Interviewer: How does a binder cover exposed hydrophobic side chains on beta strands while accommodating the charged residues around them? That is the problem at this site on large ribosomal subunit protein uL14m from Schizosaccharomyces pombe.

The target sequence is: MIGLKGILKVIDNSGATLAECIRVVRAGKFASLGDEVVVVVKKARSGSSVTAANKVKRGDIHHAIIVRTKSPVRRPDGRYVRFDDNACVLVNKECEPLGTRILSVVANELRTKHHTKIASLAPRTI

The starting 67-residue minibinder is: MSRREMEAAVKILVEFALEMIKNGESEREVENHIVRRYVRVVGGDEREVRRAYRKNLRIHREEARNQ

Here is the predicted structure of the unmutated complex.
């Protein structure tokens, strides 16, 4: 679960690599898989690794969707799933990805939370 | 959006702003960048956000001085 000041790895190709949560959008103190947060970009790629048109820079503020979390999540079959890190994808206010690709795995819960575009852009869901 | 949530977000952003200032960026330009981006992305009244930014910047500098 991600609260204020929570650090998130950015796993899309928007140009950001690390972000910090400044607001949880839903009611409550913590965000989980598929929840929306507002972040400030802590680190961004420089140079040729990003497209010039959509380059995200250090210090930018964006919405993001949580796609992996270290916190355990219970699934309907009674199993618990947790990831080795906390990760997000940057989105606009309509929850559409800023990048064109997601570079690693996302939680399957994104589909049940209606983030099917994000799930479809990932190489696989777990 | 509550004023409490805006102030919490601004407190975090001021910590980031202080790093930018230490790296040689103009205080006025950093303030305008942070305040205007926050309002554009999150919303709210620019005057209230700027007031909260300046308050938190002052508090943070006084705490650093007392360390």
């Amino acid at each position: 679960m991600i609260g204020l000041k929570g650090i998130l790895k950015v796993i899309d190709n928007s140009g950001a690599t690390l972000a910090e949560c400044i607001r949880v959008v839903r009611a409550g103190k913590f965000a989980s898989l598929g929840d929306e947060v507002v972040v400030v970009v802590k680190k961004a790629r420089s140079g040729s690794s990003v497209t010039a048109a959509n380059k995200v820079k250090r210090g930018d503020i964006h919405h993001a969707i949580i796609v992996r979390t270290k916190s355990p999540v219970r699934r309907p079959d009674g199993r618990y799933v947790r990831f080795d890190d906390n990760a997000c994808v940057l989105v606009n206010k309509e929850c559409e990805p800023l990048g064109t690709r997601i570079l690693s795995v996302v939680a399957n819960e994104l589909r049940t939370k209606h983030h099917t575009k994000i799930a479809s852009l990932a190489p696989r869901t777990i | 959006m509550s004023r409490r949530e805006m102030e919490a977000a601004v407190k975090i952003l001021v910590e980031f702003a202080l790093e930018m200032i230490k790296n040689g960026e103009s205080e006025r330009e950093v303030e305008n960048h942070i305040v205007r981006r926050y309002v554009r992305v999150v919303g709210g009244d620019e005057r209230e956000v700027r007031r909260a930014y300046r308050k938190n910047l002052r508090i943070h500098r006084e705490e650093a001085r007392n360390q």

Designer: Two binder helices meet the site, where the target's I22, V38, V40 and I61 are nonpolar, K5, R23 and R58 are positive, and E20 and D60 are negative. All complexes here are computer models, so every outcome is a prediction rather than a measurement.

Interviewer: What happens with I12G in the binder's first helix and Y38M in its second?

Designer: Predicted binding is far weaker than for the start. Both original residues lie against target I22, and binder I12 also touches target K5 and E20. The mutant cannot be placed reliably, so lost packing is only a plausible cause, and neither mutation can be singled out.

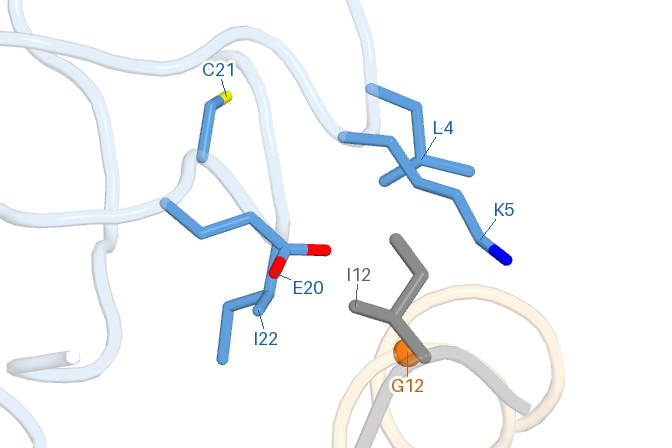
I12G beside target K5, E20 and I22, with the old side chain gray, the new orange and target residues blue. Each close-up shows one of several predicted models, with close polar atoms joined by dashes; the text goes by what most predictions agree on, which may be fewer bonds.

Interviewer: And L13V, in the first helix?

Designer: Predicted binding is about the same, so the start remains the running best. Valine is shorter than leucine but still reaches target I22, V40 and I61, which may be why it is tolerated.

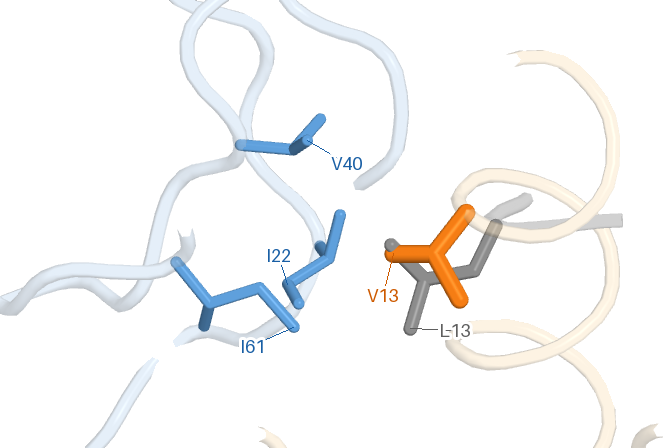
L13V with target I22, V40 and I61.

Interviewer: What about I12R with R40N?

Designer: That mutant has much weaker predicted binding. Arginine 12 pairs with target E20, but leaves target I22 and brings positive charge near target K5 and K42. Binder position 40 keeps its backbone hydrogen bond to target K93. Repulsion and lost packing may contribute, though the mutations are not separated here.

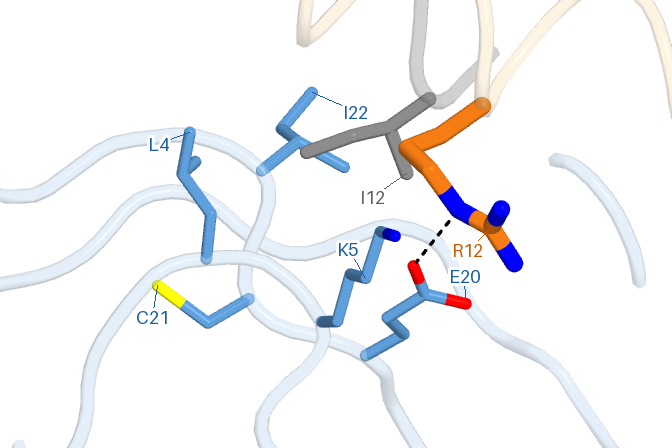
I12R with target K5, E20 and I22.

Interviewer: How do I12T and V41Q fare together?

Designer: Predicted binding is weaker. Threonine 12 loses isoleucine's packing and only grazes target E20 and V40. In the second helix, glutamine 41 keeps target I61, leaves H62 and adds a hydrogen bond to H63. Binder L13 also loses target I22, so the new polar contact may not repay the lost nonpolar cover.

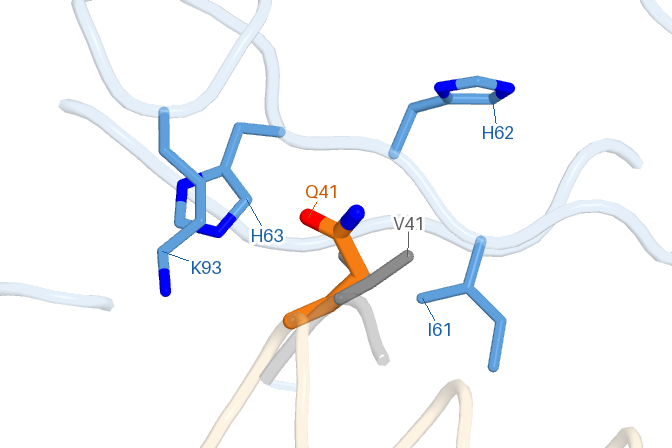
V41Q with target I61, H62 and H63.

Interviewer: What does M1P do at the binder's tip?

Designer: It makes predicted binding stronger and gives a new running best. Methionine rests on target R23, whereas proline hardly reaches it. Elsewhere, binder H33 gains a hydrogen bond to the target G59 backbone and binder R37 meets target I61, while the bond to target K93 goes. The binder may settle differently, since the local contact does not explain the gain.

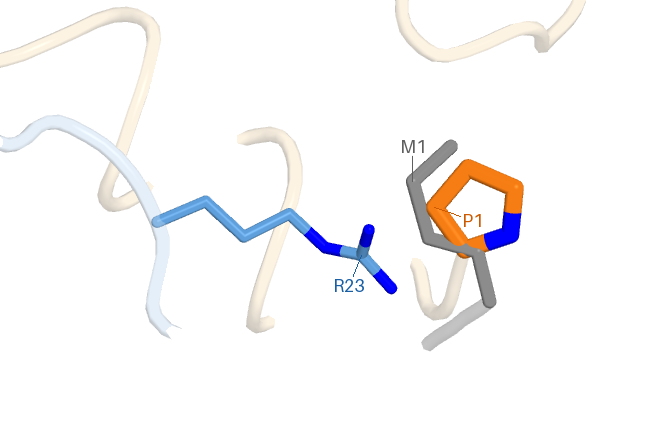
M1P with target R23.

Interviewer: With P1 carried forward, what about A9G?

Designer: Predicted binding hardly moves, and alanine stays. Its methyl group in the first helix touches target I22; glycine nearly loses that contact, which therefore seems to contribute little.

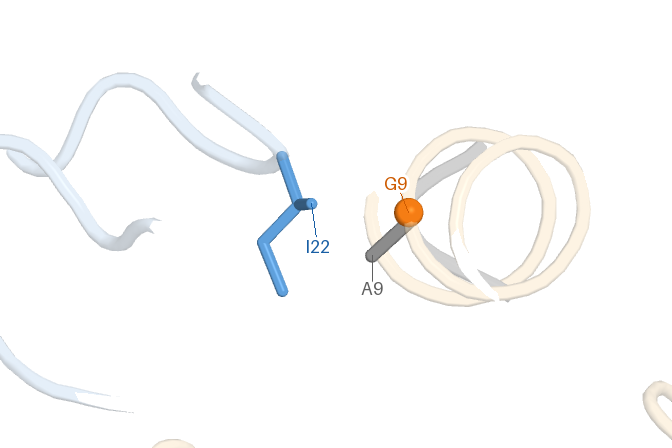
A9G with target I22.

Interviewer: And L13I?

Designer: Predicted binding is weaker. Leucine spans target I22, V40 and I61, while isoleucine keeps only I22, and binder H33 loses its bond to target G59. Branching near the backbone cannot be the whole reason, because valine shares it. Isoleucine's particular shape may fit poorly.

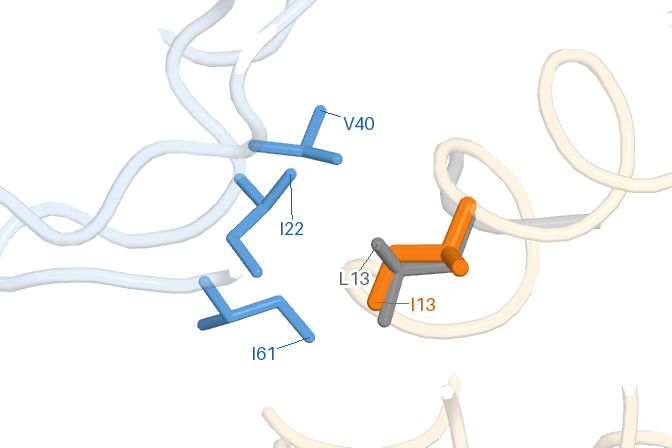
L13I with target I22, V40 and I61.

Interviewer: What comes of V14A with V41A?

Designer: Stronger predicted binding, and both join the running best. Position 14 has no lasting target contact either way. Alanine 41 gives up target H62 but retains I61 and the backbone bond to H63. Binder E25 gains a salt bridge to target R58, and the bond to target K93 returns. Smaller side chains may let the helices seat better, but neither mutation earns sole credit.

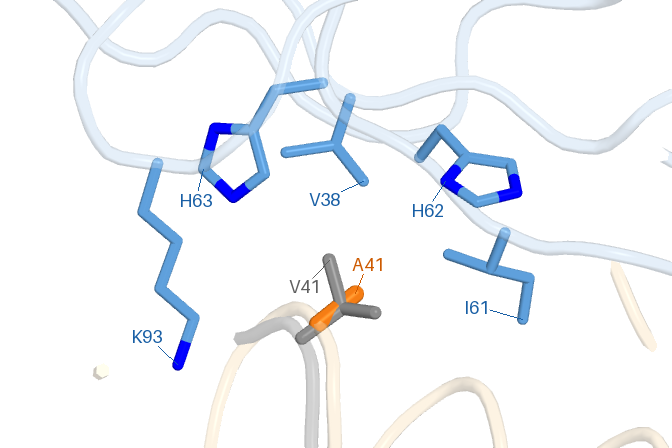
V41A with target I61, H62, H63 and K93.

Interviewer: How does L13F compare with that?

Designer: Predicted binding is similar, so leucine stays. The aromatic ring covers the same target trio of I22, V40 and I61, suggesting room for a larger hydrophobe but no reward for it.

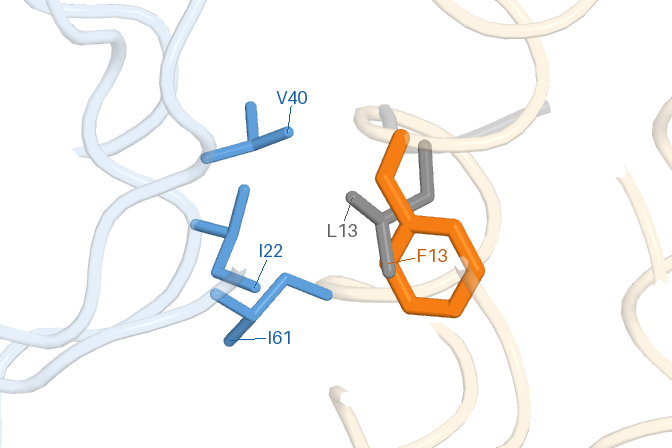
L13F with target I22, V40 and I61.

Interviewer: And L13V combined with H33Y?

Designer: Here predicted binding is far weaker. Valine keeps leucine's three contacts. In the second helix, tyrosine 33 retains histidine's hydrogen bond to target D60 but loses its packing against G59. Binder E5, E15 and E25 lose salt bridges, while binder E19 gains one. L13V alone is neutral in an earlier background, so suspicion falls on H33Y or the combination.

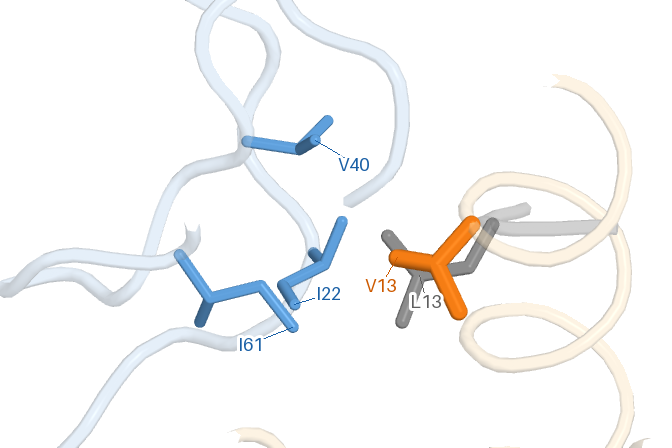
L13V with target I22, V40 and I61.

Interviewer: What about A9S?

Designer: It leaves predicted binding essentially unchanged and is not kept. Serine preserves alanine's contact with target I22 and adds a hydrogen bond to that residue's backbone. The bond may merely repay the cost of taking a hydroxyl out of water.

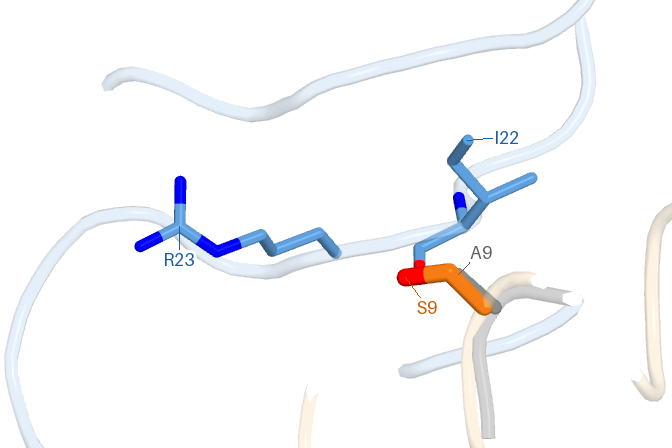
A9S with target I22 and R23.

Interviewer: How does the mutant with F16L and R37N do?

Designer: Predicted binding stays level, and neither is retained. In the first helix, leucine 16 keeps target V40 but loses K42 and R58. In the second, asparagine 37 keeps target I61 but loses the salt bridge to D60. New contacts from binder E19 and M20 to target R58 may compensate.

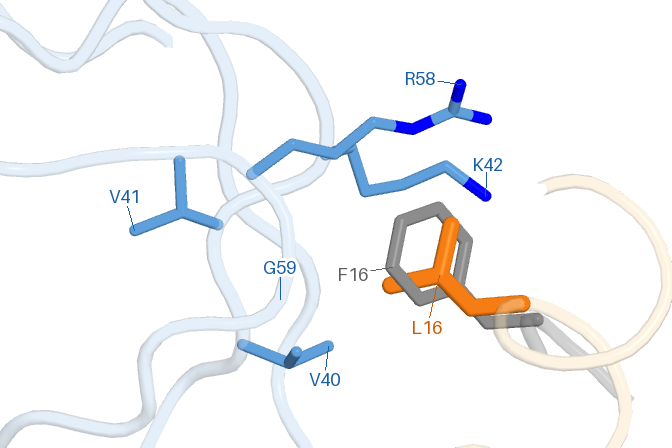
F16L with target V40, K42 and R58.

Interviewer: And L13M with Y38V?

Designer: Predicted binding becomes much weaker. In the running best, both positions touch target I22, and binder L13 also covers target V40 and I61. No dependable arrangement emerges for the mutant, so its contacts are unknown. Disruption of this shared hydrophobic cluster is a reasonable guess.

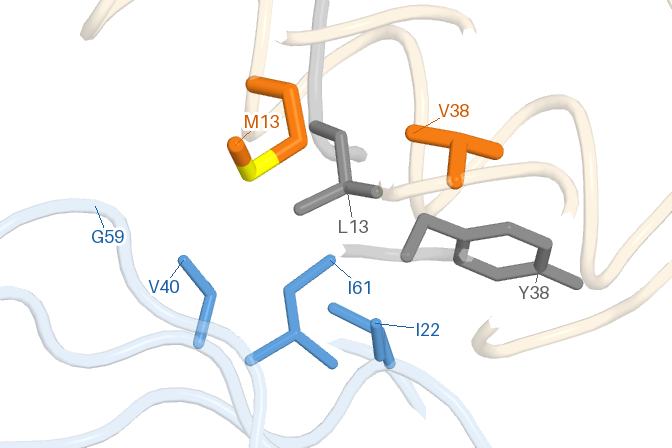
L13M and Y38V with target I22, V40 and I61.

Interviewer: What follows from E15L with I34N?

Designer: Far weaker predicted binding. Leucine 15, in the first helix, cannot make glutamate's salt bridge to target K5, and binder I12 loses target L4 and K5. Position 34, in the second helix, only brushes target G59 and I61 before and after. Asparagine could destabilize that helix, but the two effects cannot be separated.

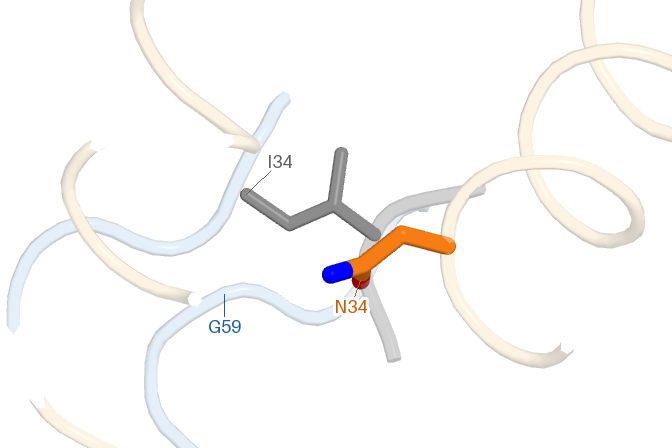
I34N with target G59.

Interviewer: What about N23D with R37E?

Designer: Predicted binding is slightly stronger, making this the running best. Aspartate 23, in the first helix, forms a salt bridge with target R58, which asparagine scarcely reaches. Glutamate 37 replaces attraction to target D60 with a like-charge approach, yet lies against D60 and I61 and hydrogen-bonds to the I61 backbone. Binder R40 also bonds to that backbone. Together, these gains may narrowly outweigh the repulsion.

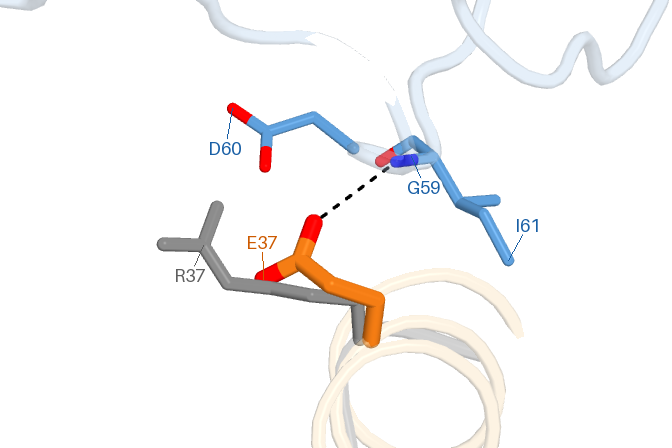
R37E with target G59, D60 and I61.

Interviewer: And I12R alone, on this background?

Designer: Predicted binding is slightly weaker. Arginine gains a salt bridge to target E20, but loses isoleucine's contacts with target L4 and I22 and sits near positive K5. Binder E15 also loses its bridge to that lysine. The modest penalty suggests that the earlier large one also involves R40N or the different background.

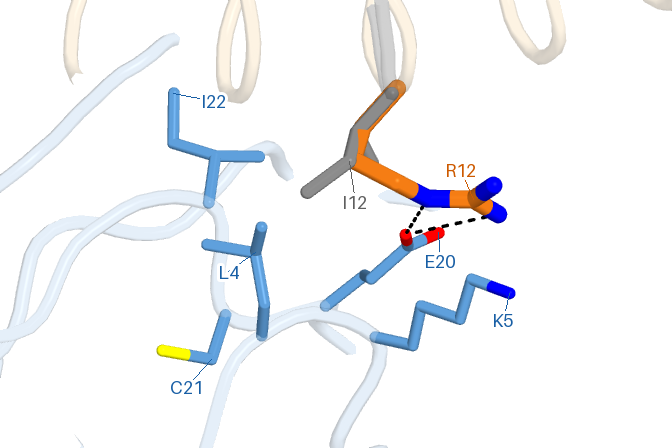
I12R with target L4, K5, E20 and I22.

Interviewer: What do F16L and E37Q do together?

Designer: They make no appreciable difference to predicted binding, so the running best stands. Leucine 16 keeps target V40 and R58 but loses K42. Glutamine 37 preserves glutamate's packing and its bond to the target I61 backbone without the like charge near D60, suggesting that negative charge is unnecessary there.

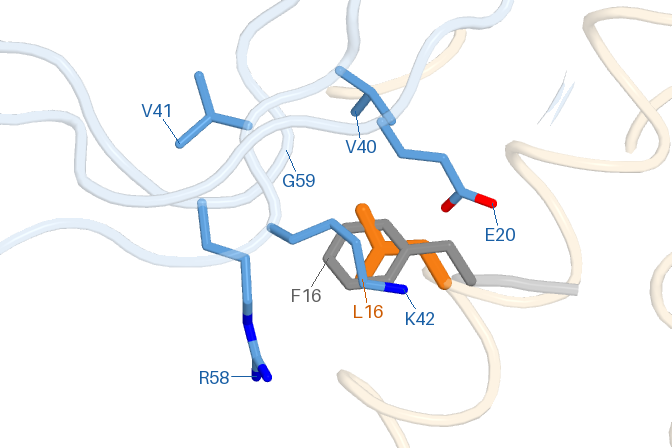
F16L with target V40, K42 and R58.

Interviewer: And F16L by itself?

Designer: Predicted binding is again about the same, and phenylalanine stays. Leucine holds target V40 and R58 while losing K42, so the ring appears dispensable. This also implies that E37Q has little effect in the preceding pair.

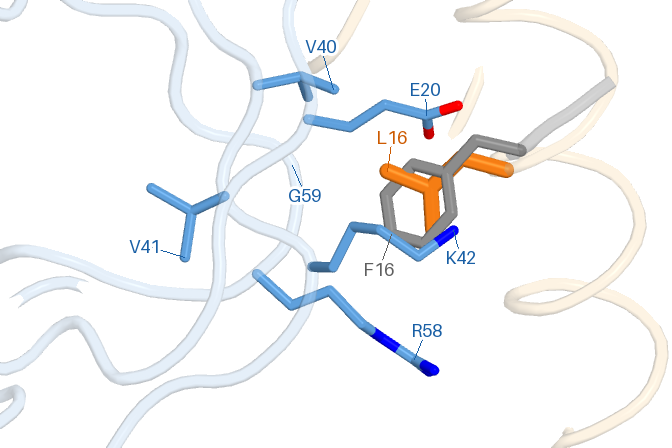
F16L with target E20, V40, K42 and R58.

Interviewer: Which design is best overall?

Designer: The one carrying M1P, V14A, N23D, R37E and V41A. Its predicted binding is far stronger than the start's, and its interface is modeled with confidence.

Its sequence is: PSRREMEAAVKILAEFALEMIKDGESEREVENHIVREYVRAVGGDEREVRRAYRKNLRIHREEARNQ

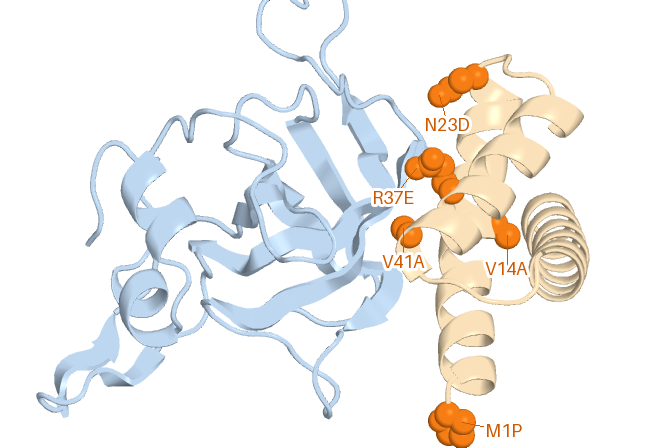
The whole final complex, with the target pale blue, the binder pale orange and side chains that differ from the start as orange spheres.

Interviewer: What does this target want from a binder?

Designer: The predictions favor hydrophobic cover over target I22, V40 and I61, supplied by binder I12, L13, F16 and Y38. Binder position 13 tolerates valine or phenylalanine, 16 tolerates leucine, and 9 accepts alanine, glycine or serine. Proline is favored at 1, and alanines at 14 and 41 as a pair.

Around that center, the favored design offers acids to positive target residues: binder E5 to target R23, binder E15 to target K5, and binder D23 and E25 to target R58. Binder H33, E37, R40 and the A41 backbone hydrogen-bond along the target strand from G59 to H63, with several polar side chains acceptable at 37.

The predictions argue against arginine at binder position 12 and isoleucine at 13. They also discourage shrinking binder I12 or replacing E15, H33, I34 or Y38, although that evidence comes only from paired mutations.